User: What chemical problem does this site on the SpoIIAA-like protein from Pseudomonadota pose for a nanobody?

Model: A helix lies beside an exposed strand, mixing nonpolar side chains with backbone groups and charges. A binder must cover the greasy parts without leaving buried polar groups unpaired. All structures here are models, and the binding effects are computed from them rather than measured.

User: These are the sequences, each numbered consecutively, with no antibody numbering scheme.

Target: MSVRFTIDHAARFVHAVAEGVCTLKDLEDYLDQIVVQGAMPYRKLWDCSQAKYQYTDADVMEVGARVSVYANMDPRGPIAIVATSPSTIEASLRFANLGGAKRPVKVFSTEAEARRWLFSQPEN

Starting nanobody: QVQLVETGGGLVQPGGSLRLSCTASGFTLSSENNTWYRQAPGKQRELVAVIFNSGNKANYTDSVRGRFTISRDNTKNMVYLQMNSLKPEDTAVYYCNVQGLESWGQGTQVTVSS

This is the structural model for those sequences.
Amino acid sequence: MSVRFTIDHAARFVHAVAEGVCTLKDLEDYLDQIVVQGAMPYRKLWDCSQAKYQYTDADVMEVGARVSVYANMDPRGPIAIVATSPSTIEASLRFANLGGAKRPVKVFSTEAEARRWLFSQPEN
Amino acid sequence: QVQLVETGGGLVQPGGSLRLSCTASGFTLSSENNTWYRQAPGKQRELVAVIFNSGNKANYTDSVRGRFTISRDNTKNMVYLQMNSLKPEDTAVYYCNVQGLESWGQGTQVTVSS
Repeated sequence: MSVRFTIDHAARFVHAVAEGVCTLKDLEDYLDQIVVQGAMPYRKLWDCSQAKYQYTDADVMEVGARVSVYANMDPRGPIAIVATSPSTIEASLRFANLGGAKRPVKVFSTEAEARRWLFSQPEN
Repeated sequence: QVQLVETGGGLVQPGGSLRLSCTASGFTLSSENNTWYRQAPGKQRELVAVIFNSGNKANYTDSVRGRFTISRDNTKNMVYLQMNSLKPEDTAVYYCNVQGLESWGQGTQVTVSS
């Protein structure tokens, strides 16, 4: 699994780290666990600064549709994404736009800035 | 209503320079990350550059790094893309965008041809 995460139920906080080659399946497995463990309303920090996404041009439309399903789930919790490479930044910006105004999602170049924004957001 | 207008495109010889401008109405650009994308005929729109709303940090796709510079003027609510050392491969329609905005402007055509 190229995604490792912890769910702190007391703090209502999820910290996820993607490393190495991260596939659509890896993202789906992570999102499924967020749903199963009742963490959809929590603050979520997604750090993909050490990751590479592996998508073909043909996969782009499928990826968009699958991520859109998860991005539209209720209840809404804010997501801060740390991305430092062009490919992870582009993927993160596309994800941020899929839910429209349904949840706050923002992309940052550092973890410190991401945490500051994330904890300035209202709790659900 | 948020509107984005791209200007500054044109026809230029290889090695030349252009400066693109993005104006926004109904939205404060400095409150979000700002981006430039481009789309060549028959290809998907691709990220060119991003400037993060916290600080002056910018990032670029590898093919333009060192040649293009994204910048923002918060007092004019404008974003720029300075393009130097232009190559035929840079030929595309260029679009600015803002994180969270689902609509696009008309874009501005850049053509690099000898």

The first step changes the nanobody's CDR2: F to Y at position 52 and N to G at position 59. What happens?

Model: The pair is predicted to weaken binding. In the starting design, F52 lies against the target's I89, V107, F108 and S109, while N59 touches I89 and hydrogen-bonds to the T84 backbone. Tyrosine adds a hydroxyl to a largely nonpolar contact, and glycine removes a side chain. Either could hurt, but the variant has no reliable pose to examine.

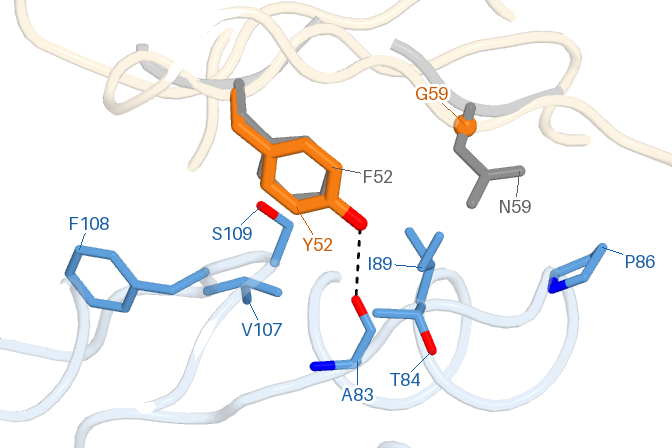
F to Y at position 52 and N to G at position 59 near target T84, I89 and F108, with old side chains gray, new ones orange and target residues blue. These views use one predicted model apiece and draw its polar contacts as dashes; some don't hold up in repeat predictions, and the text doesn't count them.

User: What about N to D at position 33, in CDR1, with N to S at position 59?

Model: Predicted binding weakens sharply. N33 hydrogen-bonds to the backbone of target V107. Aspartate cannot donate that kind of bond, and serine may fall short of target T84. These are inferences, since the model cannot place the variant confidently.

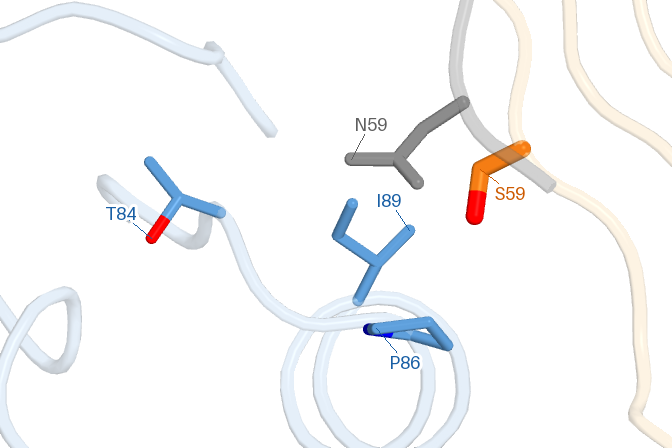
N to S at position 59, with target T84, P86 and I89.

User: And S to W at position 31 with N to Q at position 33, both in CDR1?

Model: This is predicted to weaken binding greatly. S31 bonds through its backbone to target K106, and N33 bonds to target V107. Two larger side chains might crowd this strand, though no dependable pose emerges.

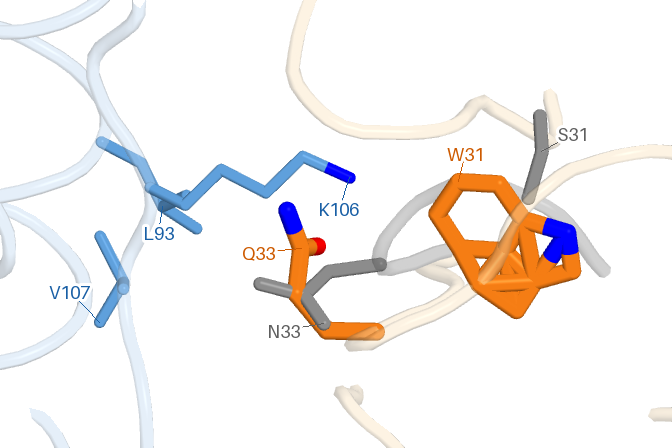
S to W at position 31 and N to Q at position 33, with target L93, K106 and V107.

User: Suppose the substitutions are E to S at position 32, in CDR1, and N to S at position 59?

Model: Weaker binding is predicted. Serine lacks the charge for E32's salt bridge with target K106, and the amide that reaches target T84 also goes. With the new pose uncertain, neither loss can be singled out.

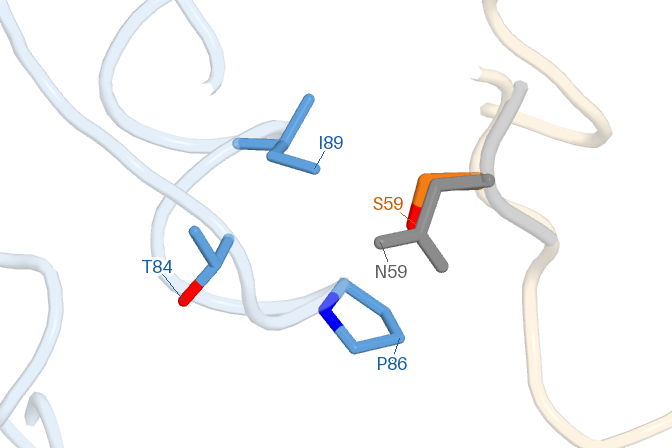
N to S at position 59 beside target T84, P86 and I89.

User: In CDR3, what do Q to Y at position 99 and L to D at position 101 do?

Model: They are predicted to weaken binding substantially. Q99 fits against the target's L93, A96 and K106 and hydrogen-bonds to the V105 and V107 backbone, while L101 only grazes target N97. A rigid ring may be unable to reproduce glutamine's bonds, but the variant's placement is unresolved.

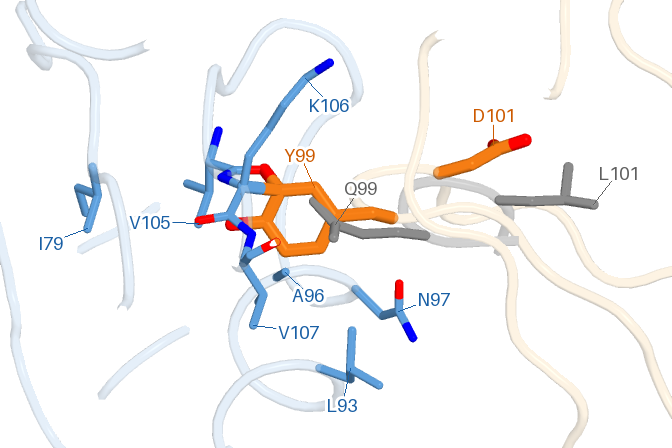
Q to Y at position 99 and L to D at position 101, with target L93, N97 and V105 to V107.

User: How about N to L at position 33 and S to N at position 54, in CDR2?

Model: This step is predicted to strengthen binding, and both substitutions enter the current lead. L33 trades a backbone hydrogen bond for nonpolar contact with target V107, and N54 keeps a hydrogen bond to target E113. Elsewhere, N59 shifts from target I89 to P86 and Q99 gains side-chain contact with V107, while S31 loses its bond to K106 and F52 leaves V107. Leucine plausibly suits its valine neighbor, though the credit belongs to the pair.

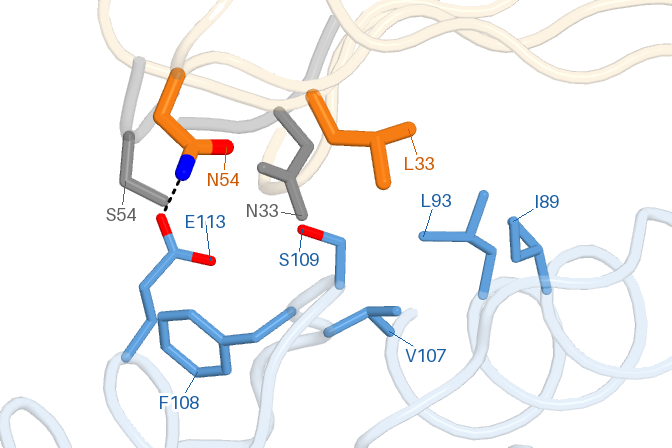
N to L at position 33 and S to N at position 54, with target V107, S109 and E113.

User: From that lead, what follows from V to L at position 50, in CDR2, and N to H at position 59?

Model: The prediction is weaker binding. L50 touches target I89 as valine does, but H59 moves onto I89, giving up the T84 hydrogen bond and the P86 contact. The nanobody's L33 also loses V107, and its framework L47 loses I89, suggesting that the added bulk disturbs the fit.

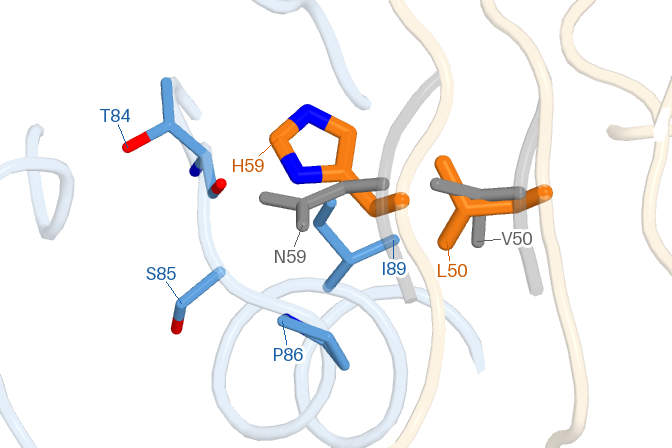
V to L at position 50 and N to H at position 59, with target T84, P86 and I89.

User: And N to H at position 54 with Q to R at position 99?

Model: Binding is predicted to become much weaker. The lead's N54 bonds to target E113, and its Q99 bonds to the V107 backbone alongside K106. Arginine would bring a positive charge near that lysine, so repulsion is possible, but there is no trustworthy pose to check.

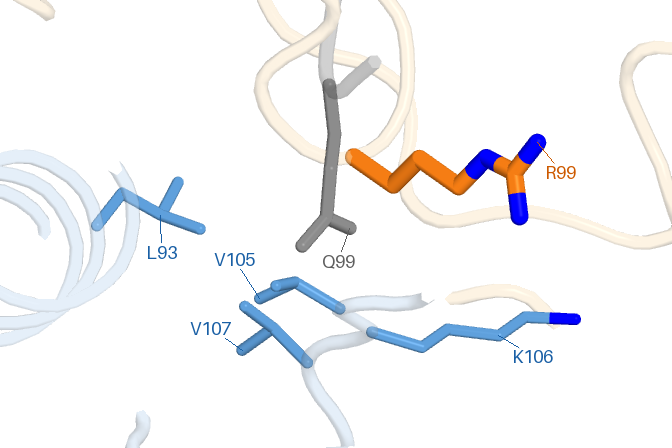
Q to R at position 99, with target L93 and V105 to V107.

User: What about Q to I at position 99 and L to Y at position 101?

Model: Together they are predicted to weaken binding. I99 still meets target L93 and V107, but loses the K106 contact and the backbone hydrogen bond, which its side chain cannot form. Y101 finds no lasting partner. New contacts from F52 and N59 to target T84 apparently fail to compensate.

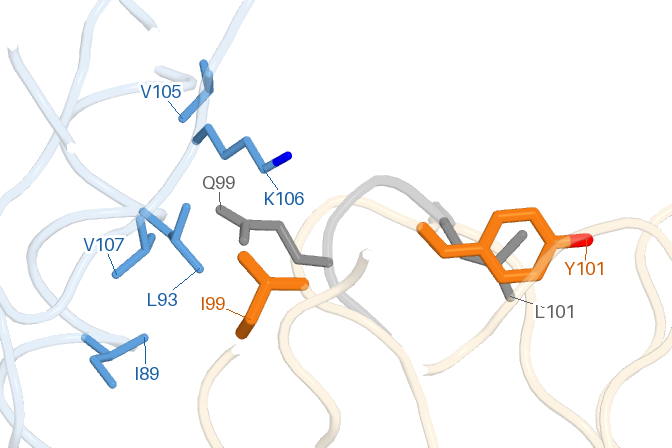
Q to I at position 99 and L to Y at position 101, with target L93, K106 and V107.

User: How do N to L at position 59 and Q to N at position 99 fare?

Model: Predicted binding weakens. L59 rests against target T84 and S85 without the hydrogen bond. The shorter N99 still touches target K106, but bonds to the V105 backbone instead of V107 and no longer reaches L93. The nanobody's G100 and E102 gain contact with target N97, while L47 loses I89. Keeping an amide may not suffice when its reach changes.

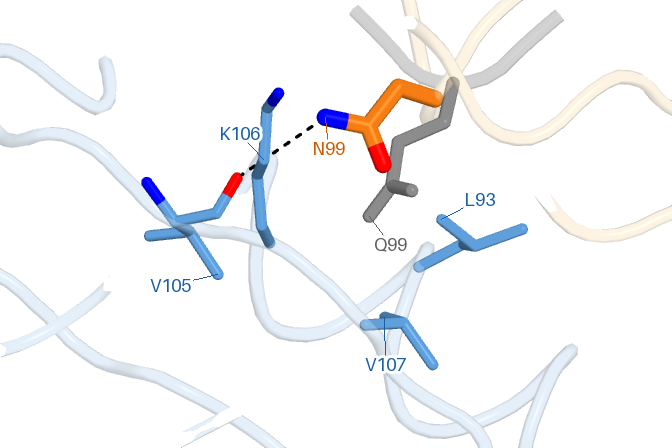
Q to N at position 99, with target L93 and V105 to V107.

User: What of V to L at position 50 with F to L at position 52?

Model: A large weakening of binding is predicted. V50 and F52 both cover target I89, and the ring extends to F108 and S109. Leucines stay nonpolar but may not match that shape; the model settles on no clear arrangement.

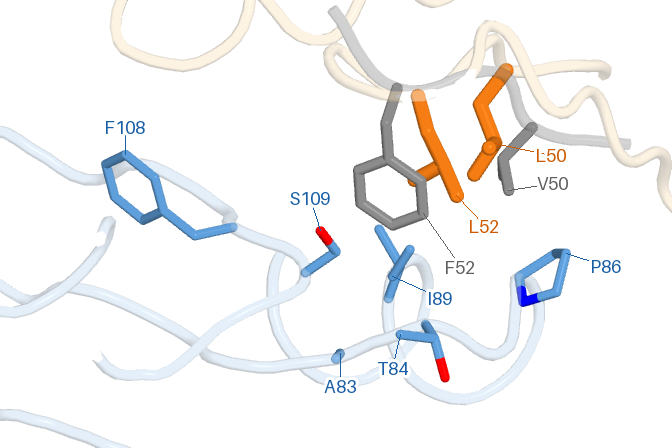
V to L at position 50 and F to L at position 52, with target I89, F108 and S109.

User: And T to Y at position 35, in CDR1, with F to I at position 52?

Model: These are predicted to weaken binding severely. T35 just brushes target L93, where tyrosine might not fit, and isoleucine lacks the flat face that F52 presents to target I89 and F108. Both explanations are tentative without a reliable pose.

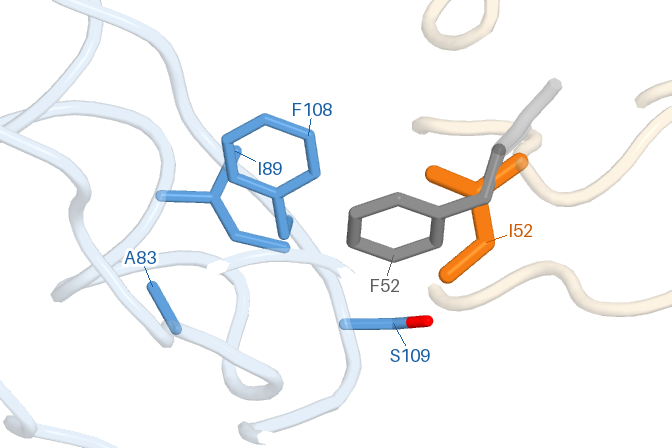
F to I at position 52, overlaid on the earlier design's pose, with target I89, F108 and S109.

User: What happens with K to D at position 57, in CDR2, and Q to E at position 99?

Model: Stronger binding is predicted, making this the current lead. K57 only skims target S109 and T110, whereas D57 sits against S109 and hydrogen-bonds to it. E99 keeps the V107 backbone bond and the K106 contact, though it has less contact with L93 and V107 in this model. S31 regains its bond to K106. Glutamate preserves glutamine's reach and may complement the lysine's charge, but its contribution is not isolated.

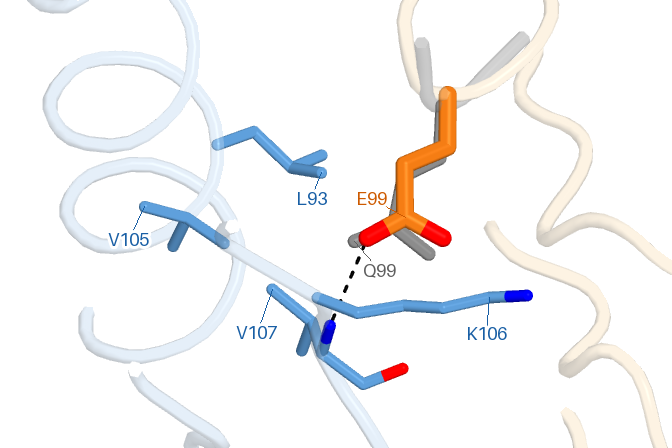
Q to E at position 99, with target L93 and V105 to V107.

User: What about V to W at position 50 and E to W at position 99?

Model: The pair is predicted to weaken binding. W50 spreads from target I89 onto S85 and P86. W99 touches a broad patch including target I81, S92, L93 and A96, and bonds to the V105 backbone instead of V107. However, E32 loses its salt bridge with target K106, L33 leaves L93, and N54 loses close contact with E113. Wider coverage seems not to repay those losses.

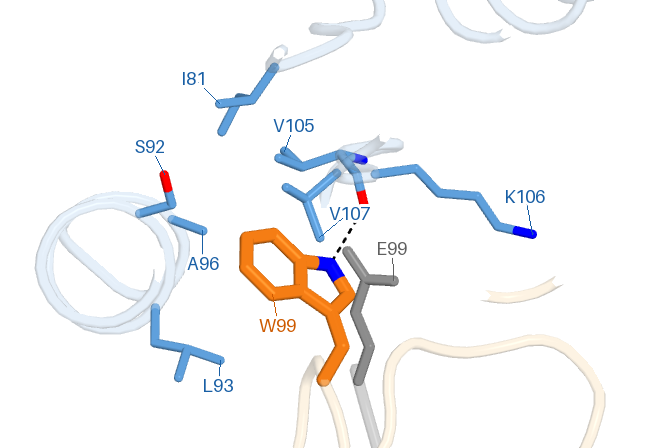
E to W at position 99, with target I81, L93, A96 and V105 to V107.

User: And S to T at position 31 with N to T at position 59?

Model: This is predicted to strengthen binding, and the current lead takes both threonines. T31 retains the backbone bond to target K106, and T59 retains the T84 bond and P86 contact, while L33 loses target L93. These contacts do not explain the gain.

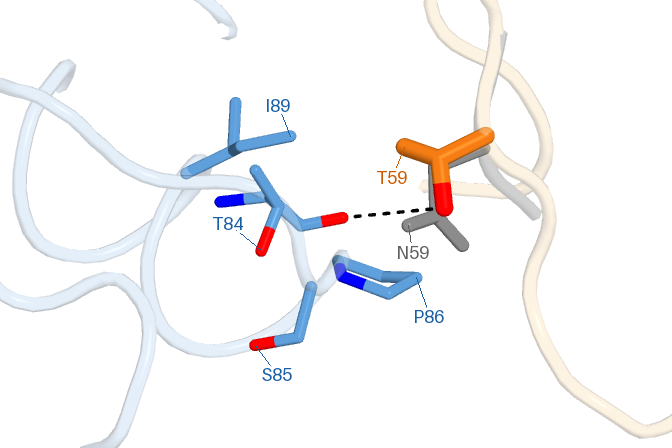
N to T at position 59, with target T84, P86 and I89.

User: What about T to S at position 31 with N to L at position 53, in CDR2?

Model: Binding is predicted to weaken. S31 keeps the backbone bond to target K106, but where N53 lies against target F108, L53 only grazes K106 to F108. T59 gains contact with target I89. The looser fit at position 53 may matter, as may losing threonine's methyl group.

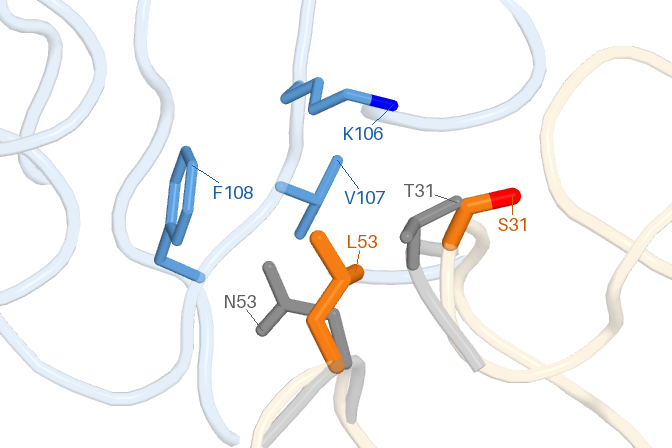
T to S at position 31 and N to L at position 53, with target K106, V107 and F108.

User: Which design comes out best overall?

Model: The lead carrying T31, L33, N54, D57, T59 and E99. It is predicted to bind far more strongly than the start, with moderate confidence in its interface.

Final nanobody: QVQLVETGGGLVQPGGSLRLSCTASGFTLSTELNTWYRQAPGKQRELVAVIFNNGNDATYTDSVRGRFTISRDNTKNMVYLQMNSLKPEDTAVYYCNVEGLESWGQGTQVTVSS

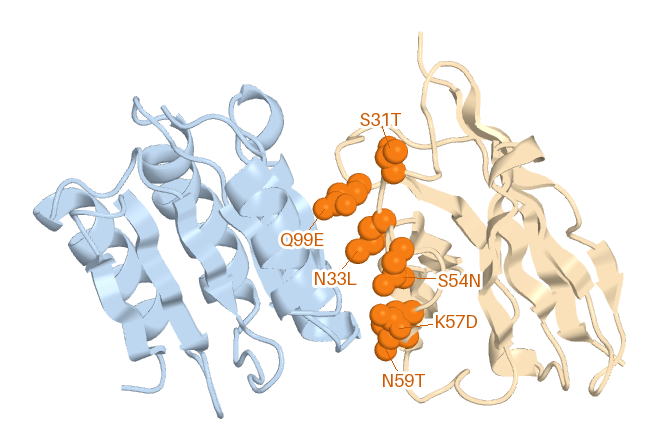
The whole final complex, with the target pale blue, the nanobody pale orange and side chains that differ from the start as orange spheres.

User: So what does this target want from a binder?

Model: The predictions favor a nonpolar center, with the nanobody's L33 against target V107, compact V50 against I89, aromatic F52 across I89, F108 and S109, and L47 beside P86 and E90.

Around it, they favor well-placed polar groups. The nanobody's E32 pairs with target K106, which also bonds to the T31 backbone, and E99 reaches the V107 backbone while touching L93 and K106. N53 lies against target F108, T59 bonds to the T84 backbone, and N54 and D57 bond to S109. N54 also bonds to target E113, whose negative charge is close to D57's, a possible drawback.

The predictions disfavor designs that replace F52, enlarge V50, lose the K106 salt bridge, or put aromatic, positive or shorter side chains at position 99. Because every step pairs substitutions, these preferences for individual positions remain inferences.